Student: The target is a phage tail protein from Cytophagales: MAEYNVNNIEVSMFGESPFYGIREMTYDMEQEKTHVHVVGQSNPYSTQYSNKKFTGKITIIHSEFVKKIQAKIPKGLSVLDMAPFDISIVYLADATNLQTTDKWTGVEVTKTAKKFAAGDGVEAIEMEVIMLNVQEGV

The starting nanobody, numbered sequentially, is: EVQLQESGGGLVQAGGSLRLSCAASGSISNIIRMGWYRQAPGKQREVVAVIRKKGTTVYVDSVKGRFTISRDNAKNTVYLQMNSLKPEDTAVYYCNVLLYRGGLYKEWGKGTLVTVSS

Predicted structure:
């Protein structure tokens, strides 16, 4: 499995392709597992998986967030009021231009936080997100 | 958990009116914002209007002056009065709530179809 970081990806969202100024981007997937009992049995016979839960974090330089996300939101609304959106992520695996694409679909922002670097650091905003699905390697 | 039920969609001629309703039930005491969103065929879902707990309303520019969002707190129901409908208003309309329950959560309705014929 190739390792990727923010310098090896190109992200498309909010009408930008690529979206510049992303400092960090991660996601997690969780799936609940339950044991299924057949009628009259004392022990579980199988594991049943519940709905997948996708959460993520996207950290963006604040000036880029203002220009490219906030400016597109109607006055009086915030990122918490946005309709679901999609994100395409292109991973550049090596110099041969072999690449893969992931898609985050049905993405919604659930929390924001401002981040400051000490001294001369660039102000950033962290968005916590949920999404309906993540399609890897499309 | 919160359950949302939309109603009031249908077929209407351009220039006509419809009133959409969305009734919220379940664990509703912590709803801080209700809203209407829409998704036309082949397009992404977009915000139409929101109403906050204190009564503040916000509309997307394309519906200002034509649509009115309102709320009946006793029935936990949000309404969208849609006047002067245009063919471009054709979409599935979704109700959404933002609620606080140890964190922020969003819940979606199933949607109601509005078709505006020319």
């Amino acid at each position: 499995m190739a390792e990727y970081n923010v310098n090896n990806i190109e992200v498309s969202m909010f009408g930008e392709s690529p979206f510049y100024g992303i400092r960090e981007m991660t996601y997690d997937m969780e799936q609940e597992k339950t044991h299924v009992h057949v009628v009259g049995q004392s022990n579980p016979y199988s594991t049943q998986y519940s709905n997948k839960k996708f959460t993520g974090k996207i950290t963006i330089i604040h000036s880029e967030f203002v220009k490219k996300i906030q400016a597109k939101i109607p006055k009086g609304l915030s990122v918490l009021d946005m309709a679901p959106f999609d994100i395409s992520i292109v991973y550049l695996a090596d110099a041969t231009n072999l690449q893969t694409t992931d898609k985050w679909t049905g993405v919604e922002v659930t929390k924001t936080a401002k981040k400051f670097a000490a001294g001369d650091g660039v102000e950033a905003i962290e968005m916590e997100v949920i999404m309906l699905n993540v399609q890897e390697g499309v | 958990e919160v359950q949302l039920q939309e109603s009031g969609g249908g077929l209407v001629q351009a220039g006509g009116s419809l009133r959409l309703s969305c009734a919220a039930s379940g664990s509703i005491s912590n709803i801080i914002r209700m809203g209407w969103y829409r998704q036309a065929p082949g397009k992404q879902r977009e915000v139409v209007a929101v109403i906050r707990k204190k009564g503040t309303t916000v509309y997307v520019d394309s519906v200002k002056g034509r649509f009115t969002i309102s709320r009946d707190n006793a029935k936990n129901t949000v309404y969208l009065q849609m006047n002067s409908l245009k063919p471009e208003d054709t979409a599935v309309y979704y109700c959404n709530v933002l609620l606080y329950r140890g964190g922020l959560y969003k819940e979606w309705g199933k949607g109601t179809l509005v078709t505006v014929s020319s």

Tutor: All the structures and binding outcomes we discuss are computed, not measured.

Student: Is R33L+R52S a predicted downgrade from the starting design, our first parent?

Tutor: Yes, a large one, with no reliable pose. The binder's R33 in CDR1 and R52 in CDR2 both form salt bridges with target D81, and they hydrogen-bond to the target backbone at L80 and G76, respectively. Neutral leucine and serine cannot pair with that charge, which probably explains the drop.

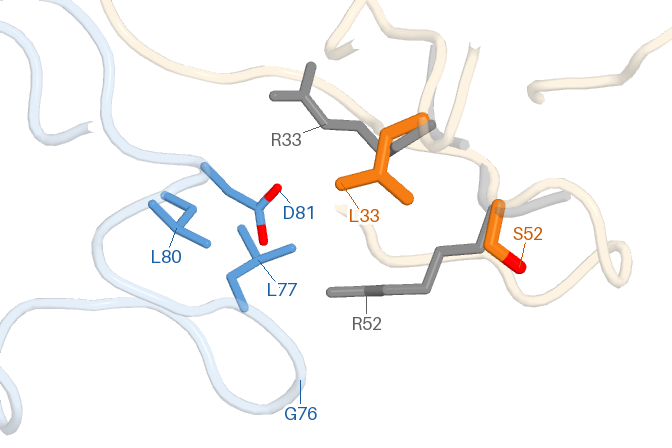
R33L+R52S overlaid on the parent's pose near target G76, L80 and D81, with old side chains gray, new ones orange and target residues blue. Dashes in these pictures mark polar contacts in a single prediction; the text follows the consensus of the predictions, so the two can differ.

Student: Claim: R52L+K106R is a better predicted binder than the parent. Agree or disagree?

Tutor: Disagree; it fares far worse and finds no dependable pose. In CDR3, K106 makes a salt bridge with target E108 and hydrogen bonds to the backbone of L80 and V109. Arginine keeps the charge, so I suspect the loss of R52, though either replacement could contribute.

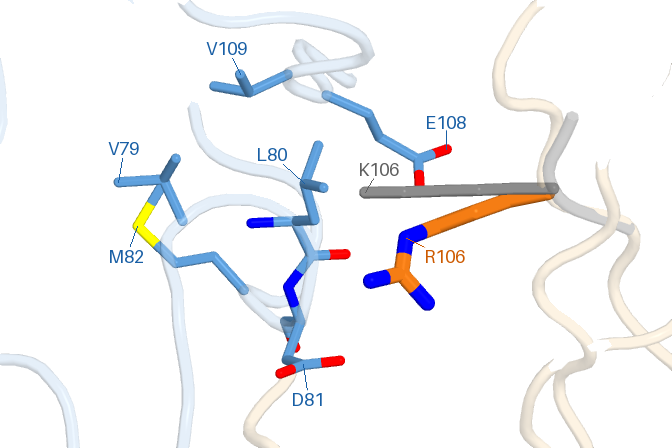
K106R overlaid on the parent's pose near target L80, E108 and V109.

Student: Does M34T+G103R leave the target more firmly bound in the prediction?

Tutor: Yes, more firmly, and it becomes the parent. Neither position, 34 in CDR1 or 103 in CDR3, touches the target consistently before or after, so any effect is presumably indirect. Elsewhere, binder V60 gains packing against target P74 and binder L104 against L80, while K106 shifts its packing from L80 to E108.

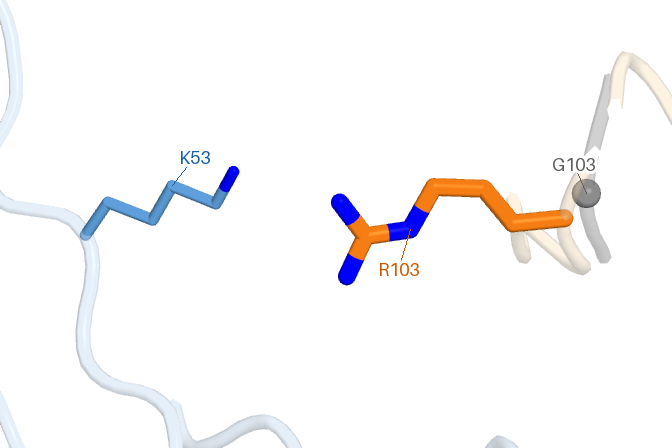
G103R near target K53.

Student: How does L98M+R103L affect the computed favourability of binding?

Tutor: It goes down. In CDR3, methionine rests against target L80, which L98 only grazes, while position 103 has no lasting contact either way. The contacts don't explain the decline.

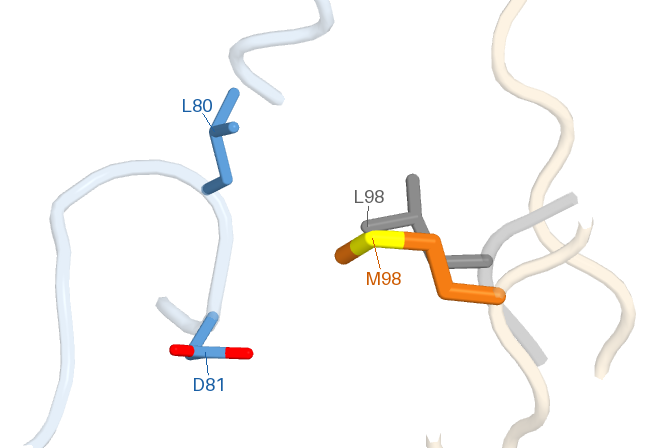
L98M near target L80 and D81.

Student: Should we expect R33Y+R52S to be a downgrade?

Tutor: Yes, a severe one, without a trustworthy pose. Both salt bridges to target D81 lose their arginines. Tyrosine and serine can donate hydrogen bonds, but that seems a poor substitute for positive charge.

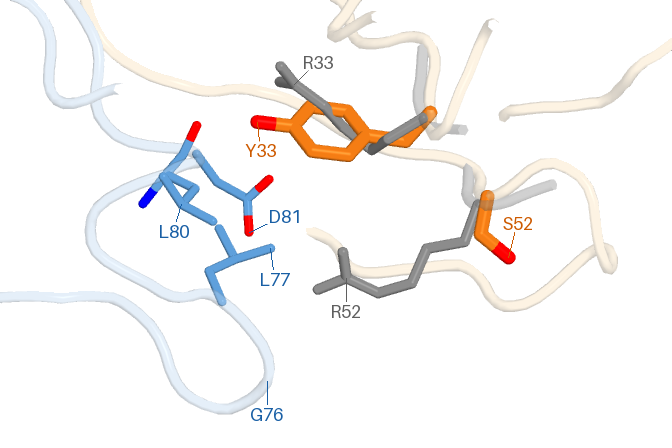
R33Y+R52S overlaid on the parent's pose near target G76, L80 and D81.

Student: Claim: R33Q+R52L binds better in the model. Do you agree?

Tutor: No, it binds far worse, and its placement is uncertain. Glutamine is long and polar but uncharged, and leucine can reproduce neither R52's bridge to target D81 nor its hydrogen bond to G76.

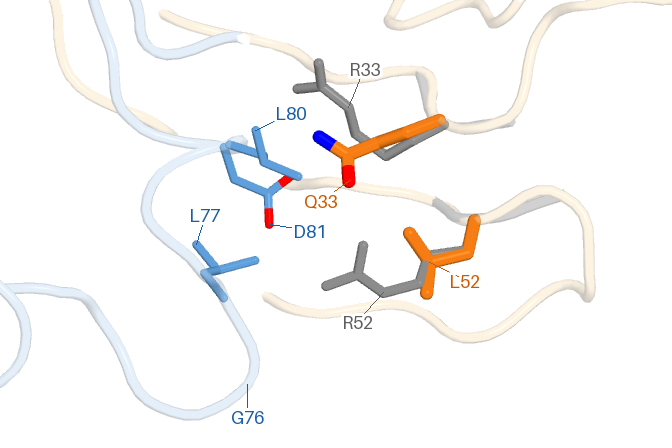
R33Q+R52L overlaid on the parent's pose near target G76, L80 and D81.

Student: Is the predicted hold any firmer with R52Y+K106F?

Tutor: No, much weaker, with no convincing pose. Aromatic rings replace the charges that pair with target D81 and E108. Every candidate lacking R52 has fared this way, which suggests it matters, although it is never replaced alone.

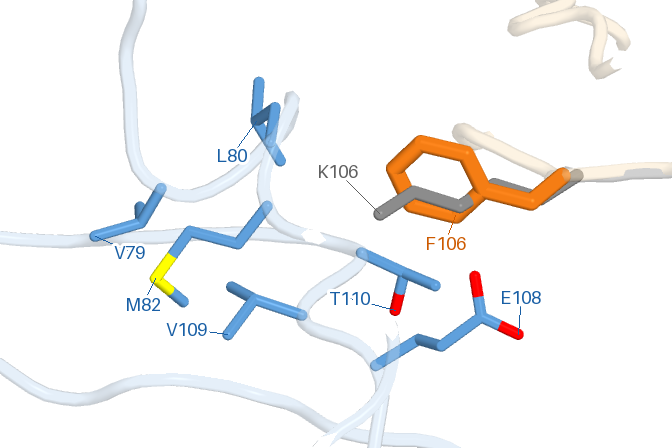
K106F overlaid on the parent's pose near target L80, E108 and V109.

Student: What does L104P+K106S do to the computed favourability of binding?

Tutor: It goes up, giving a new parent. In CDR3, P104 keeps leucine's packing against target T110 but leaves L80. S106 trades lysine's salt bridge and backbone bonds for a hydrogen bond to E108. Binder R33 and V50 now pack against D81, and L98 against T110, while R45 loses P84. A stiffer loop with a smaller side chain may seat better, but neither replacement can be credited separately.

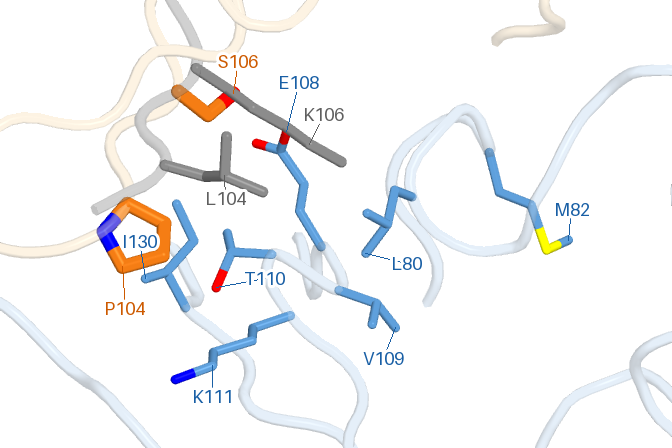
L104P+K106S near target L80, E108 and T110.

Student: Does V50N+S106N count as a predicted downgrade?

Tutor: Yes, a steep one, and no pose is credible. V50 in CDR2 sits against target L77 and D81, and a polar amide probably suits that leucine poorly. Disturbing S106's hydrogen bond to E108 could also contribute.

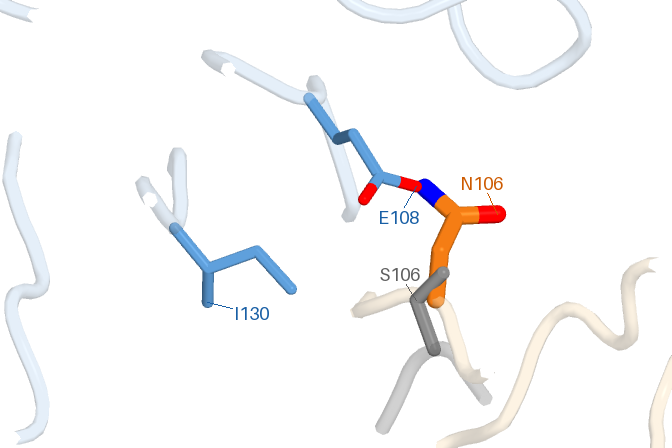
S106N overlaid on the parent's pose near target E108 and I130.

Student: Claim: R103S+S106F is expected to bind better. Agree or disagree?

Tutor: Disagree; it is expected to bind worse. Position 103 still makes no regular contact. F106 spreads over target E108, V109, T110 and I130 but gives up the hydrogen bond. Binder R33 and framework Y37 stop packing against D81, and L98 against T110, so the ring may nudge the binder out of place.

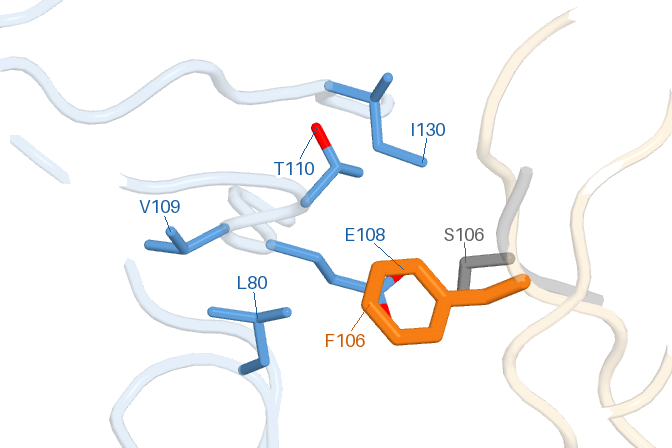
S106F near target E108, V109, T110 and I130.

Student: Does N96Q+R103E hold the target more firmly in the model?

Tutor: No, less firmly. In CDR3, Q96 hydrogen-bonds to target E108, which N96 scarcely reaches, and E103 gains packing and a salt bridge with target K53. However, R52 loses its hydrogen bond to the G76 backbone, which may outweigh both gains.

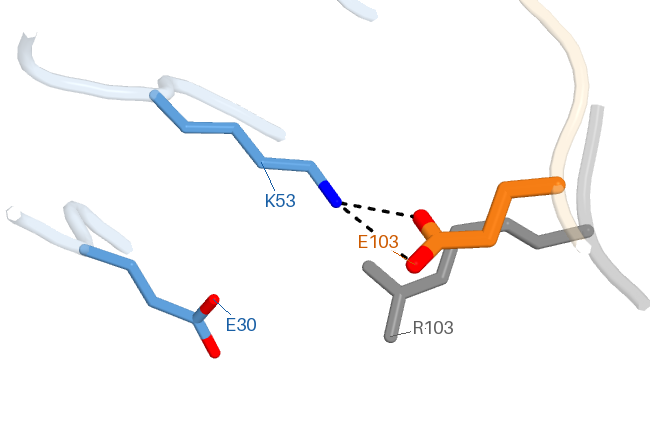
R103E near target E30 and K53.

Student: How does predicted binding favourability respond to I28T+V58G?

Tutor: It rises, and this becomes the parent. Position 28 in CDR1 has no consistent contact either way. In CDR2, glycine gives up most of V58's packing against target G76 and L77. Framework V47 gains contact with target M82, while binder V60 loses P74. Removing bulk may let the binder settle closer, though I28T could also play a part.

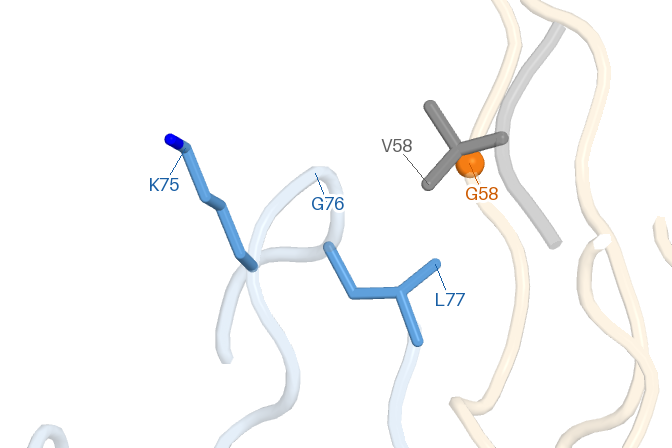
V58G near target K75, G76 and L77.

Student: Would Y100E+R103S be a downgrade by the predictions?

Tutor: No, essentially a lateral move, so the parent stays. In CDR3, E100 loses tyrosine's hydrogen bond to the backbone of target T110. In this parent R103 lies against target K53, a like charge, whereas serine hardly touches it. Relieving that repulsion might offset the lost bond.

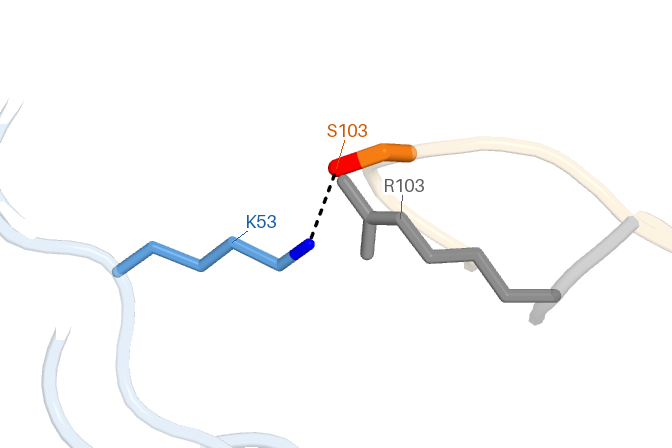
R103S near target K53, with the parent overlaid on the candidate's pose.

Student: Claim: V50G+Y59L improves predicted binding. Agree or disagree?

Tutor: Disagree; it is far worse, with no reliable pose. Glycine removes the side chain that meets target L77 and D81. Y59, also in CDR2, only brushes P74, K75 and L77, so V50G is the likelier cause.

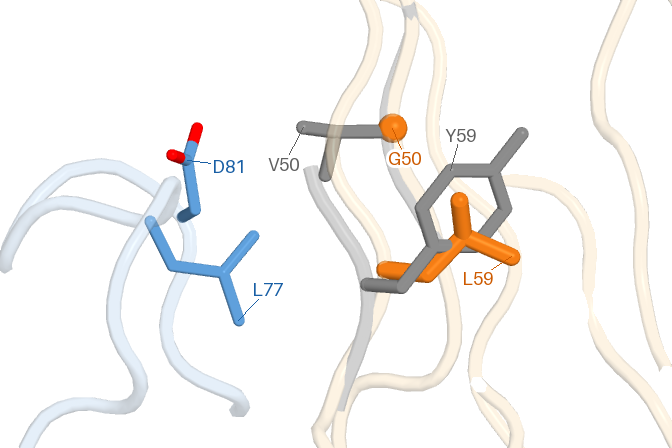
V50G+Y59L overlaid on the parent's pose near target L77 and D81.

Student: Is the target expected to be bound more firmly with Y59F+Y105R?

Tutor: No, about as firmly, and the parent is kept. F59 skims the same target loop as tyrosine, and position 105 in CDR3 only grazes target I130 before and after. Binder R103 gains a salt bridge with target E30 while V47 loses M82, and these may roughly cancel.

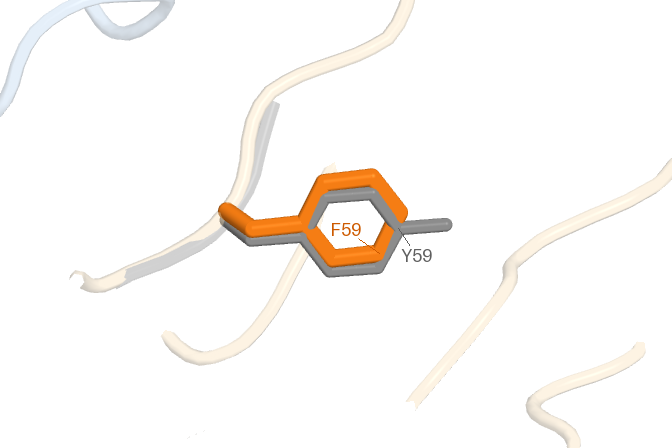
Y59F, with no target residue close enough to be drawn.

Student: How does V50Y+G58K affect the computed favourability of binding?

Tutor: It falls sharply, leaving no dependable pose. Tyrosine may be too large for valine's place against target L77 and D81, and lysine adds bulk and charge beside G76 and L77. Either could be responsible.

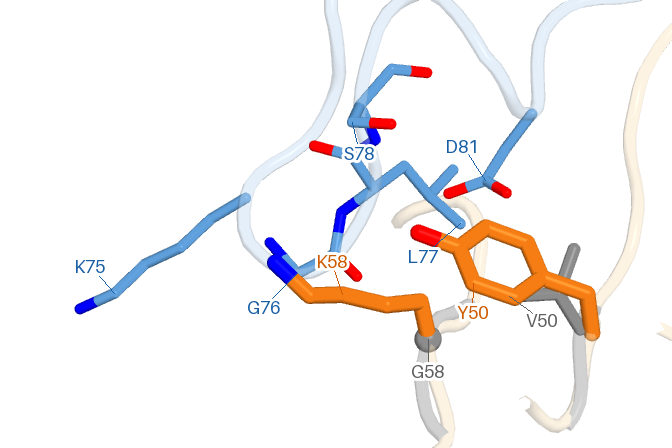
V50Y+G58K overlaid on the parent's pose near target G76, L77 and D81.

Student: Which design comes out best overall?

Tutor: The one carrying I28T+M34T+V58G+G103R+L104P+K106S, which has a confidently modelled interface and is predicted to bind far better than the start: EVQLQESGGGLVQAGGSLRLSCAASGSTSNIIRTGWYRQAPGKQREVVAVIRKKGTTGYVDSVKGRFTISRDNAKNTVYLQMNSLKPEDTAVYYCNVLLYRGRPYSEWGKGTLVTVSS

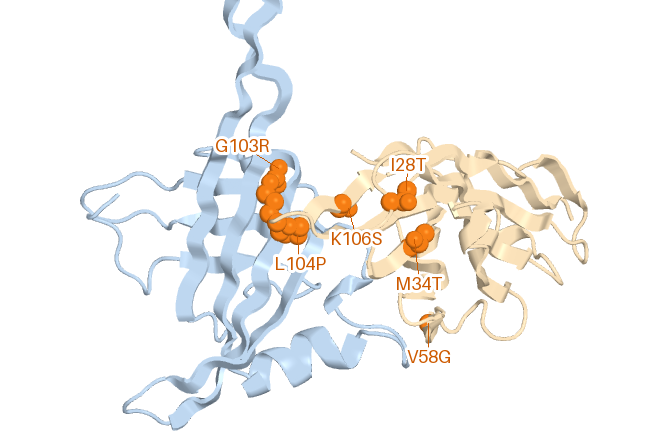
The final complex, with the target pale blue, the binder pale orange and side chains that differ from the start as orange spheres.

Student: So what does this target want from a binder?

Tutor: The predictions favor arginines at binder positions 33 and 52, pairing with target D81 and bonding to the neighbouring backbone. They favor compact hydrophobic side chains against target L77, as V47 and V50 provide, with framework Y37, R45 and W108 covering the target's D81, A83 and P84. In CDR3, the best design has a small polar S106 bonding to target E108, and L98, Y100 and P104 meeting T110. Glycine at 58 also appears to suit.

They argue against removing the arginine charges, making position 50 polar, tiny or bulky, or putting a large ring at 106. Replacements always come in pairs, so these single-position lessons are inferences. Extra contacts are also no guarantee of better predicted binding, especially when those around target G76 and D81 are lost in exchange.